A loop tyrosine, surrounded by side chains from a nanobody's CDR1 and CDR3, is the landmark of this site on bacterial 5-formyltetrahydrofolate cyclo-ligase. All structures and outcomes described here are computed predictions, untested by experiment.

Target sequence: MDEMTDKREIRKRIMTIRNAMPTEAIAAKSREIVRRLMELREIREASTLMVFLNFGSEVVTDGLIEWGWAAGNRIVVPLCHPESREMTPCLIDSFNELETGHYGIREPKADQPRVVTPGEIDAVLVPAVAFDRRGYRVGYGGGYYDRFLPKAPRAARIGAVFACQIVPEVPTGLYDAKAQRIVTEEGIIVPADERRLPV

Starting nanobody: QVQLVESGGGLVQAGGTLKLSCAASGSTFGIIYMAWYRQAPGKQRELVASITFDGTTNYADSVKGRFTISKDNAENTLYLRMNSLKPEDTAVYYCKAATYEDRGAAEYWGQGTQVTVSS

Predicted complex (target, then binder):
Amino acid sequence: MDEMTDKREIRKRIMTIRNAMPTEAIAAKSREIVRRLMELREIREASTLMVFLNFGSEVVTDGLIEWGWAAGNRIVVPLCHPESREMTPCLIDSFNELETGHYGIREPKADQPRVVTPGEIDAVLVPAVAFDRRGYRVGYGGGYYDRFLPKAPRAARIGAVFACQIVPEVPTGLYDAKAQRIVTEEGIIVPADERRLPV
Amino acid sequence: QVQLVESGGGLVQAGGTLKLSCAASGSTFGIIYMAWYRQAPGKQRELVASITFDGTTNYADSVKGRFTISKDNAENTLYLRMNSLKPEDTAVYYCKAATYEDRGAAEYWGQGTQVTVSS
Repeated sequence: MDEMTDKREIRKRIMTIRNAMPTEAIAAKSREIVRRLMELREIREASTLMVFLNFGSEVVTDGLIEWGWAAGNRIVVPLCHPESREMTPCLIDSFNELETGHYGIREPKADQPRVVTPGEIDAVLVPAVAFDRRGYRVGYGGGYYDRFLPKAPRAARIGAVFACQIVPEVPTGLYDAKAQRIVTEEGIIVPADERRLPV
Repeated sequence: QVQLVESGGGLVQAGGTLKLSCAASGSTFGIIYMAWYRQAPGKQRELVASITFDGTTNYADSVKGRFTISKDNAENTLYLRMNSLKPEDTAVYYCKAATYEDRGAAEYWGQGTQVTVSS
């Protein structure tokens, strides 16, 4: 199977499992993930933190956002442009700066975007359908984070997914960016820098 | 991709009841929104009822209290129970689904099912 077919099969399998979780389980597991995120040095030391706005059965990120505001962090969320598949990082100071679109997807209000330069971002919370323990991910297929992450090369890349979204191996391309930390309700995965002796 | 197949339409007398079904197949894992729309002759297609992933429902004012939208998560089937039908409910009813495509959505439509309410 080629890379794209393998990713589609992983998406189907993992999304079926994640979408079957009860709302209460999502909430409880998300609270544990947020608690672990608040303990990470890369999160605690970030002045500017980019956080995805959860949708559907994703990890609920509202608690991290609220914590970040209380801690004095600049909280940045994505505004997506479907035609270019680009994300614009936007500063928000309250949930009132968001609007809910037709399908229930939250985003910054388009008439008041406070754009942040990607180079200012110290840490990016990365959503995914799946991660492997090497830090590689299967996204939703839009390519938004693949396009965005190179623009913020010094930002710590932190995955936040449920344990059921960890798979043995993700198909990878030559330039796939990996997460440096992956946080689940079961623990924090630190991908190994596996260096083989010269072969 | 998602395919949507509506069923349950037909001819019914005013005051009657119908239950529409929309079976979703294909890549249904990412469905985040489903809805019923309708189009009467000479009119634009209008929203009748919708349901989001979290179960939040929305209804057009003209059908509120008479129609009930529901979804069977295990079967990926959307329903519309229509009670107290009126001649003005006569239309082709369309199923719509949206899938999450990383912060945005892709939309899919069914072929429609005819509902005719006679006086």

Numbering runs sequentially along each chain, without an antibody scheme. The landmark is target Tyr103, met by binder Tyr33, Lys96, Ala98, Ala105 and Glu107. CDR3 also reaches a hydrophobic patch formed by target Phe55, Ile105 and Tyr140. Every mutation is in the binder, and each mutant is built on and compared with the baseline, the best design so far.

## Positions 101 and 102

Two acidic CDR3 residues change together: Glu101 to Thr and Asp102 to Asn. Glu101 forms a salt bridge with target Arg85, while Asp102 lies against target Tyr140 and Tyr144.

The mutant ranks far lower and is dropped. It has no reliable predicted placement on the target. Losing negative charge may be responsible, but the two positions cannot be judged separately.

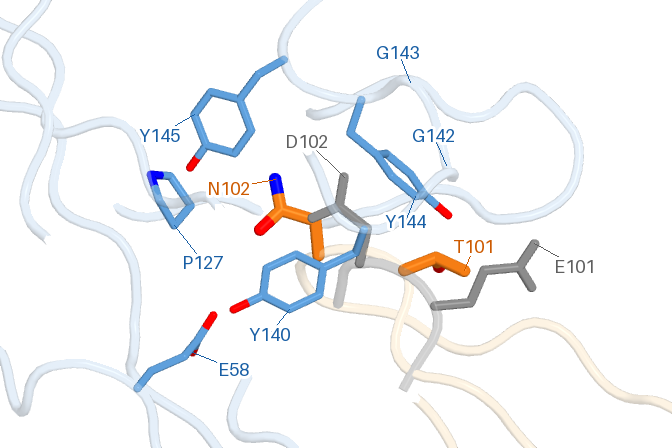
Glu101 to Thr and Asp102 to Asn, with old side chains in gray, new ones in orange, and target residues, including Tyr140 and Tyr144, in blue. In every panel, a dashed line is a polar contact in that particular model; the text counts only contacts that most of the models share.

## Positions 52 and 101

Thr52 to Asn in CDR2 accompanies Glu101 to Leu. Thr52 only grazes target Tyr103, and Glu101 pairs with target Arg85.

This mutant ranks higher, and both mutations enter the baseline. Asn52 makes no consistent contact, while Leu101 rests on target Gly141 and Gly142. Glycines leave their backbone accessible, so covering it with leucine is a plausible source of the gain, though Asn52 may contribute. The salt bridge appears dispensable, which shifts suspicion for the previous loss toward Asn102.

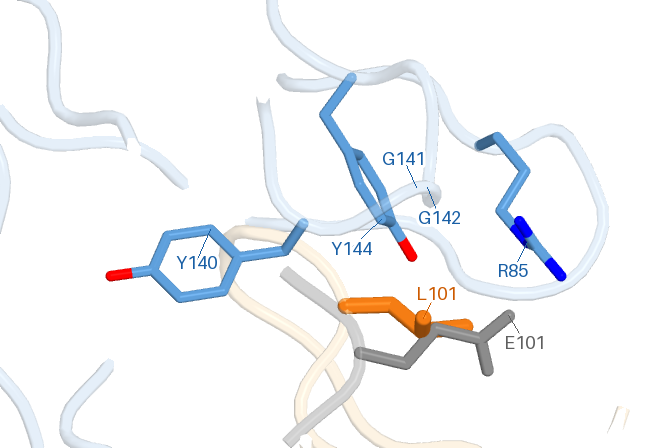
Glu101 to Leu beside target Arg85, Gly141 and Gly142.

## Position 53

Phe53 to Leu replaces a CDR2 ring that lies against target Asn19 and Gly56.

The ranking is essentially unchanged, and the baseline keeps Phe53. Leu53 merely brushes target Gly56, suggesting that the ring's fuller contact adds little.

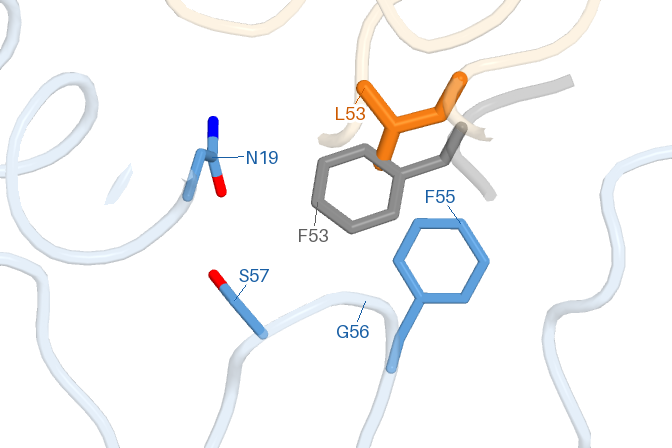
Phe53 to Leu near target Asn19 and Gly56.

## Positions 33 and 100

Tyr33 to Trp enlarges a CDR1 residue touching target Tyr103. Alongside it, Tyr100 to Asp replaces a CDR3 ring set against target Phe55, Glu58, Ile105 and Tyr140.

The pair ranks far lower and is discarded. No dependable complex emerges. Aspartate would leave the hydrophobic patch uncovered and bring negative charge near target Glu58, although tryptophan's bulk could also interfere.

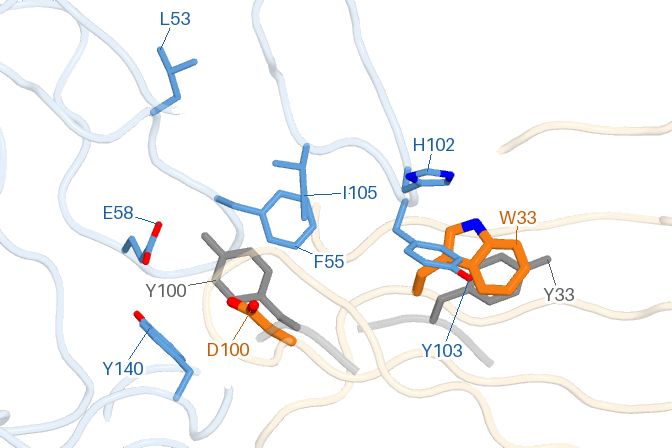
Tyr33 to Trp and Tyr100 to Asp among target Phe55, Glu58, Tyr103 and Tyr140.

## Positions 96 and 107

Lys96 to Leu and Glu107 to Tyr alter opposite ends of CDR3. Both original residues hydrogen-bond to target Tyr103, and Glu107 also presses against it.

Ranking far lower, this mutant leaves the baseline intact. Its position on the target is uncertain. The lysine and glutamate probably provide a polar setting for the target tyrosine's hydroxyl that the replacements cannot reproduce together.

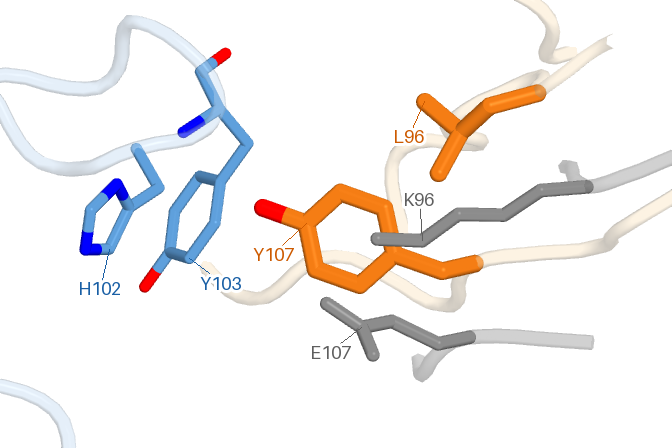
Lys96 to Leu and Glu107 to Tyr beside target His102 and Tyr103.

## Positions 33 and 53

Tyr33 to Arg is combined with Phe53 to Tyr. In the baseline, Tyr33 touches target Tyr103, and Phe53 meets target Asn19 and Gly56.

The result ranks lower, so neither mutation stays. Arg33 still leans on target Tyr103, while Tyr53 only skims target Asn19, Gly56 and Ser57. The new charge or the added hydroxyl may be unfavorable, but the contacts do not settle which.

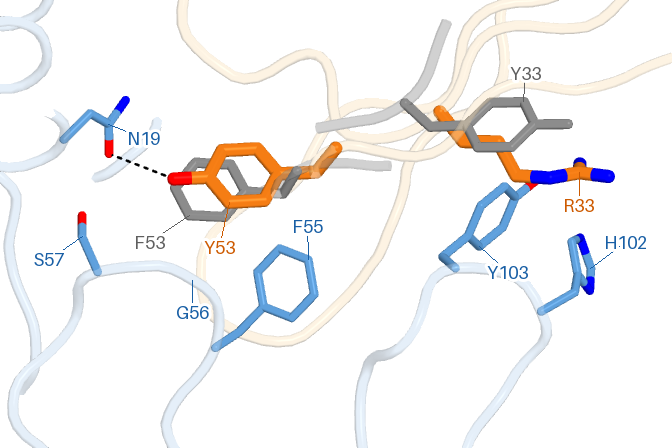
Tyr33 to Arg and Phe53 to Tyr with target Asn19, Gly56 and Tyr103.

## Positions 32 and 53

Ile32 to Phe changes a CDR1 residue nestled against target Phe55 and Tyr103. Phe53 to Arg changes the ring beside target Asn19 and Gly56.

This combination ranks far lower and is set aside, with no trustworthy binding geometry. Phenylalanine may crowd the space that isoleucine fills, or position 53 may accept leucine more readily than a charge.

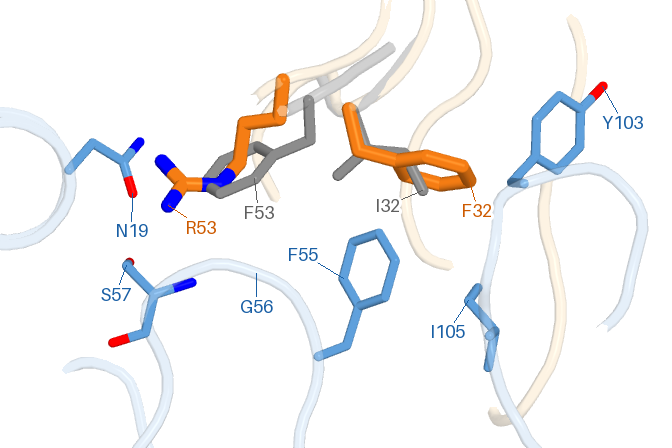
Ile32 to Phe and Phe53 to Arg, overlaid on the baseline's pose, near target Asn19, Phe55 and Tyr103.

## The hydroxyl at position 100

Tyr100 to Phe removes just the hydroxyl from the ring contacting target Phe55, Glu58, Ile105 and Tyr140.

The mutant ranks higher and becomes the baseline. Phe100 keeps the hydrophobic partners and no longer contacts target Glu58. The ring seems to do the useful work here, whereas the hydroxyl may cost more to withdraw from water than it recovers at the interface.

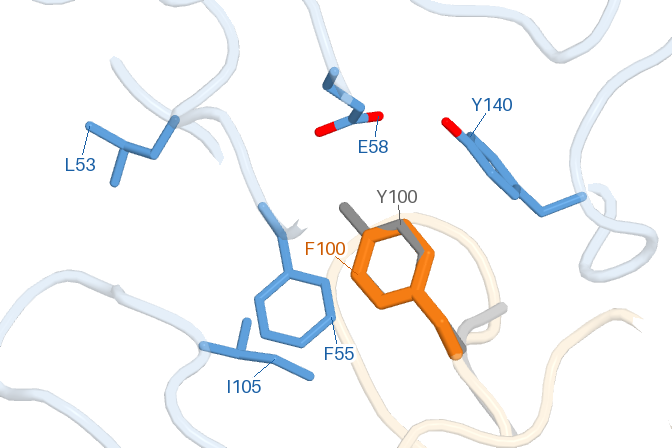
Tyr100 to Phe among target Phe55, Glu58, Ile105 and Tyr140.

## Positions 29 and 103

Phe29 to Asp in CDR1 comes with Arg103 to Met in CDR3. Phe29 lies along target Arg11 and Lys12. Binder Arg103 fits against target Phe52, Pro78, Cys80 and Pro127, hydrogen-bonds to the backbone of target Leu53, and forms a salt bridge with target Glu58.

Together they rank far lower and are rejected. Asp29 gains a salt bridge to target Arg11, but Met103 retains only target Pro78 and Cys80. Binder Asp102 also loses its hydrogen bond to the backbone of target Gly142. Methionine mimics arginine's nonpolar stem without its charged tip, a likely cause of the loss, though Asp29 may share the blame.

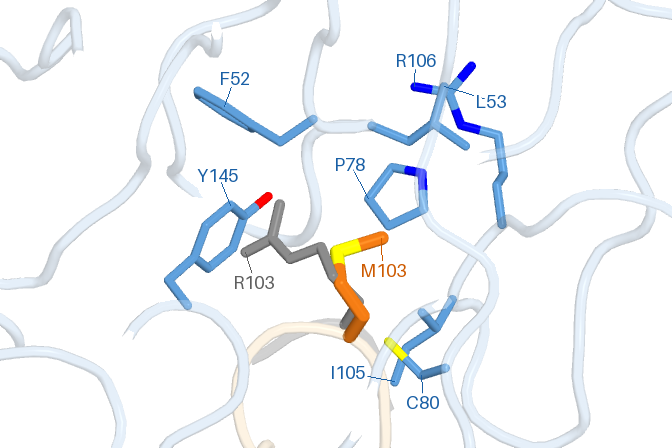
Arg103 to Met among target Phe52, Leu53, Pro78 and Cys80.

## Positions 96 and 101

Lys96 to Arg and Leu101 to Tyr both add bulk. Lys96 hydrogen-bonds to target Tyr103, and Leu101 covers target Gly141 and Gly142.

The mutant ranks lower, and the baseline stands. Arg96 preserves the hydrogen bond, while Tyr101 lies against target Arg85 and Gly142. Either larger residue may fit less well, but the contacts offer no clear explanation.

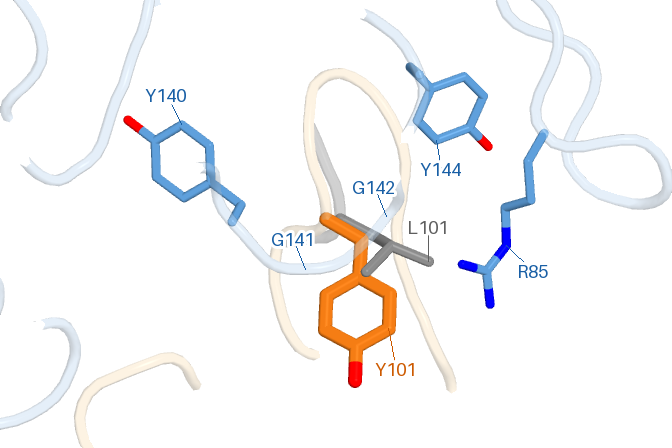
Leu101 to Tyr near target Arg85, Gly141 and Gly142.

## Position 29

Phe29 to His puts a smaller, more polar ring where phenylalanine meets Arg11 and Lys12 on a target helix.

It ranks about level with the baseline, which retains Phe29. His29 keeps the contact with target Lys12 alone, so this position seems to tolerate some variation in its ring.

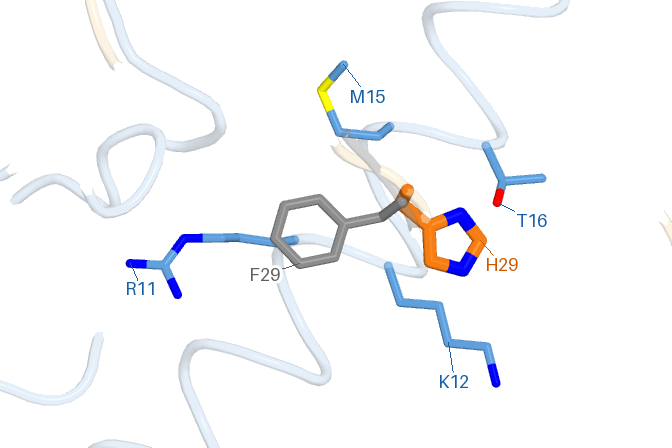
Phe29 to His beside target Arg11, Lys12 and Met15.

## Positions 33 and 104

Tyr33 to Val is paired with Gly104 to Tyr in CDR3. In this baseline Tyr33 touches target His102 and Tyr103 and hydrogen-bonds to the histidine. Gly104 scarcely reaches target Ile105.

The ranking hardly moves, and neither mutation is adopted. Val33 contacts only target Tyr103, while Tyr104 settles against target Pro82 and Tyr144. Elsewhere, binder Ser27 gains a hydrogen bond to target Arg8, and binder Phe53 loses its packing against target Gly56. Gains and losses may cancel.

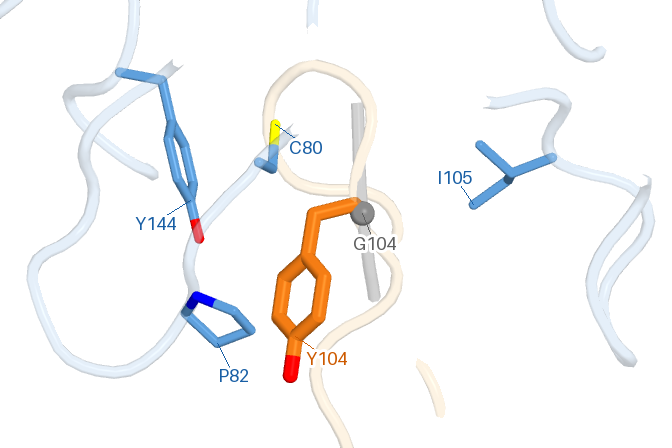
Gly104 to Tyr near target Pro82, Ile105 and Tyr144.

## Positions 33 and 100 revisited

Tyr33 to Ser and Phe100 to Val exchange rings for short side chains. Tyr33 engages target His102 and Tyr103, and Phe100 covers target Phe55, Ile105 and Tyr140.

This mutant ranks far lower and is not kept. The prediction cannot place it with confidence. Because Tyr33 is replaceable in the preceding mutant, the likelier cause is that valine cannot span the hydrophobic patch, though Ser33 is not cleared.

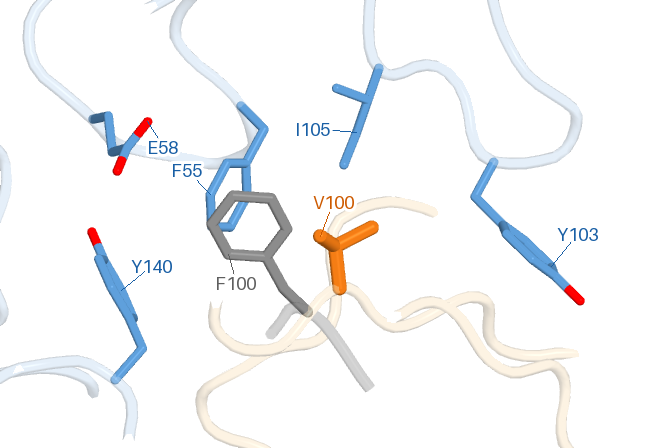
Phe100 to Val among target Phe55, Ile105 and Tyr140.

## Positions 30 and 104

Gly30 to Asn and Gly104 to Ser give two loop glycines polar side chains. Gly30, in CDR1, has no persistent partner, and Gly104 lightly touches target Ile105.

The pair ranks higher, and both are carried forward. Ser104 hydrogen-bonds to target Tyr144, and Asn30 grazes target Tyr140. Binder Phe29 gains contact with target Tyr140 and loses it with target Lys12. The new bond, the altered CDR1 packing and reduced loop flexibility could each contribute.

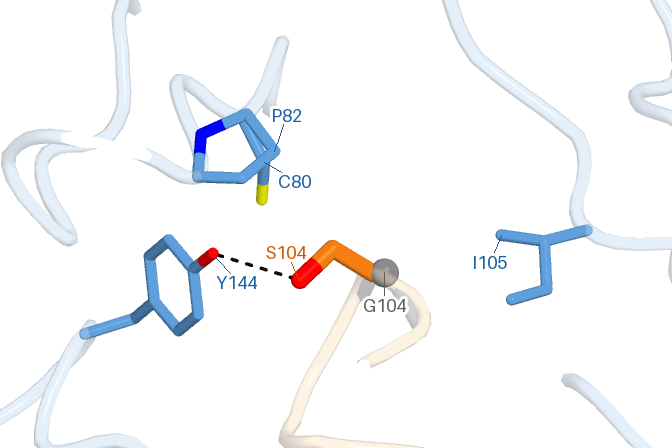
Gly104 to Ser near target Pro82, Ile105 and Tyr144.

## A charge at position 100

Phe100 to Arg places a long, charged side chain where the ring meets target Phe55, Ile105 and Tyr140.

The mutant ranks far lower, so Phe100 stays. Arg100 forms a salt bridge with target Glu58, hydrogen-bonds to the backbone of target Phe55, and still touches that residue and target Tyr140. However, it loses target Ile105 and approaches the like charge of target Arg18. Contacts shift at binder Phe29 and Phe53, and binder Arg103 loses target Phe52 and Pro78. Repulsion and disturbed packing probably outweigh the new polar bonds.

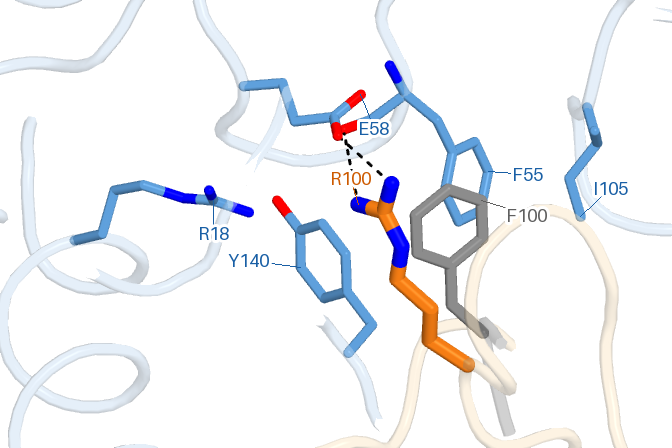
Phe100 to Arg among target Arg18, Phe55 and Glu58.

## What the target asks of a binder

The best design carries Gly30 to Asn, Thr52 to Asn, Tyr100 to Phe, Glu101 to Leu and Gly104 to Ser. It ranks far higher than the start, and its interface is predicted with confidence.

Final sequence: QVQLVESGGGLVQAGGTLKLSCAASGSTFNIIYMAWYRQAPGKQRELVASINFDGTTNYADSVKGRFTISKDNAENTLYLRMNSLKPEDTAVYYCKAATFLDRSAAEYWGQGTQVTVSS

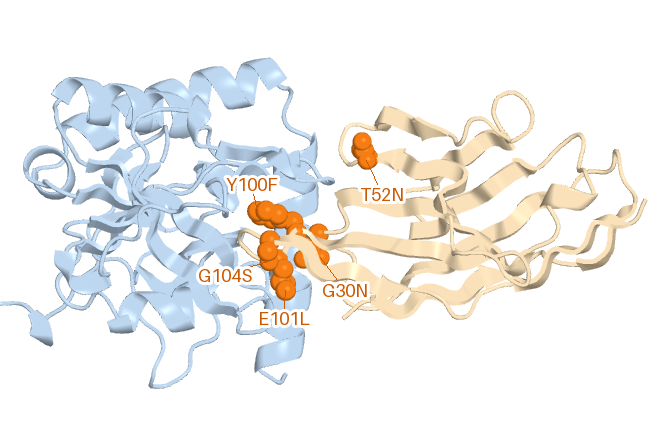
The final complex, with the target in pale blue, the binder in pale orange, and side chains that differ from the start as orange spheres.

The predictions favor an interface carried mainly by CDR3. The clearest preference, isolated by single mutations, is phenylalanine at binder position 100 against target Phe55, Ile105 and Tyr140. Paired mutations support leucine at 101 over the target's glycine loop, aspartate at 102 bonding to the backbone of target Gly142 and Gly143, arginine at 103 reaching target Leu53 and Glu58, and serine at 104 bonding to target Tyr144. Around target Tyr103, they favor keeping the binder's aliphatic Ile32 and its hydrogen-bonding Lys96 and Glu107.

There is more latitude at binder positions 29 and 53, which accept histidine and leucine respectively, and perhaps at 33. The predictions argue against a charged or short residue at 100, and against stripping the charges from 96, 102, 103 or 107, although only the cost of Arg100 is seen in isolation. On this surface, they favor preserving the close fit of CDR3 over adding a salt bridge at its expense.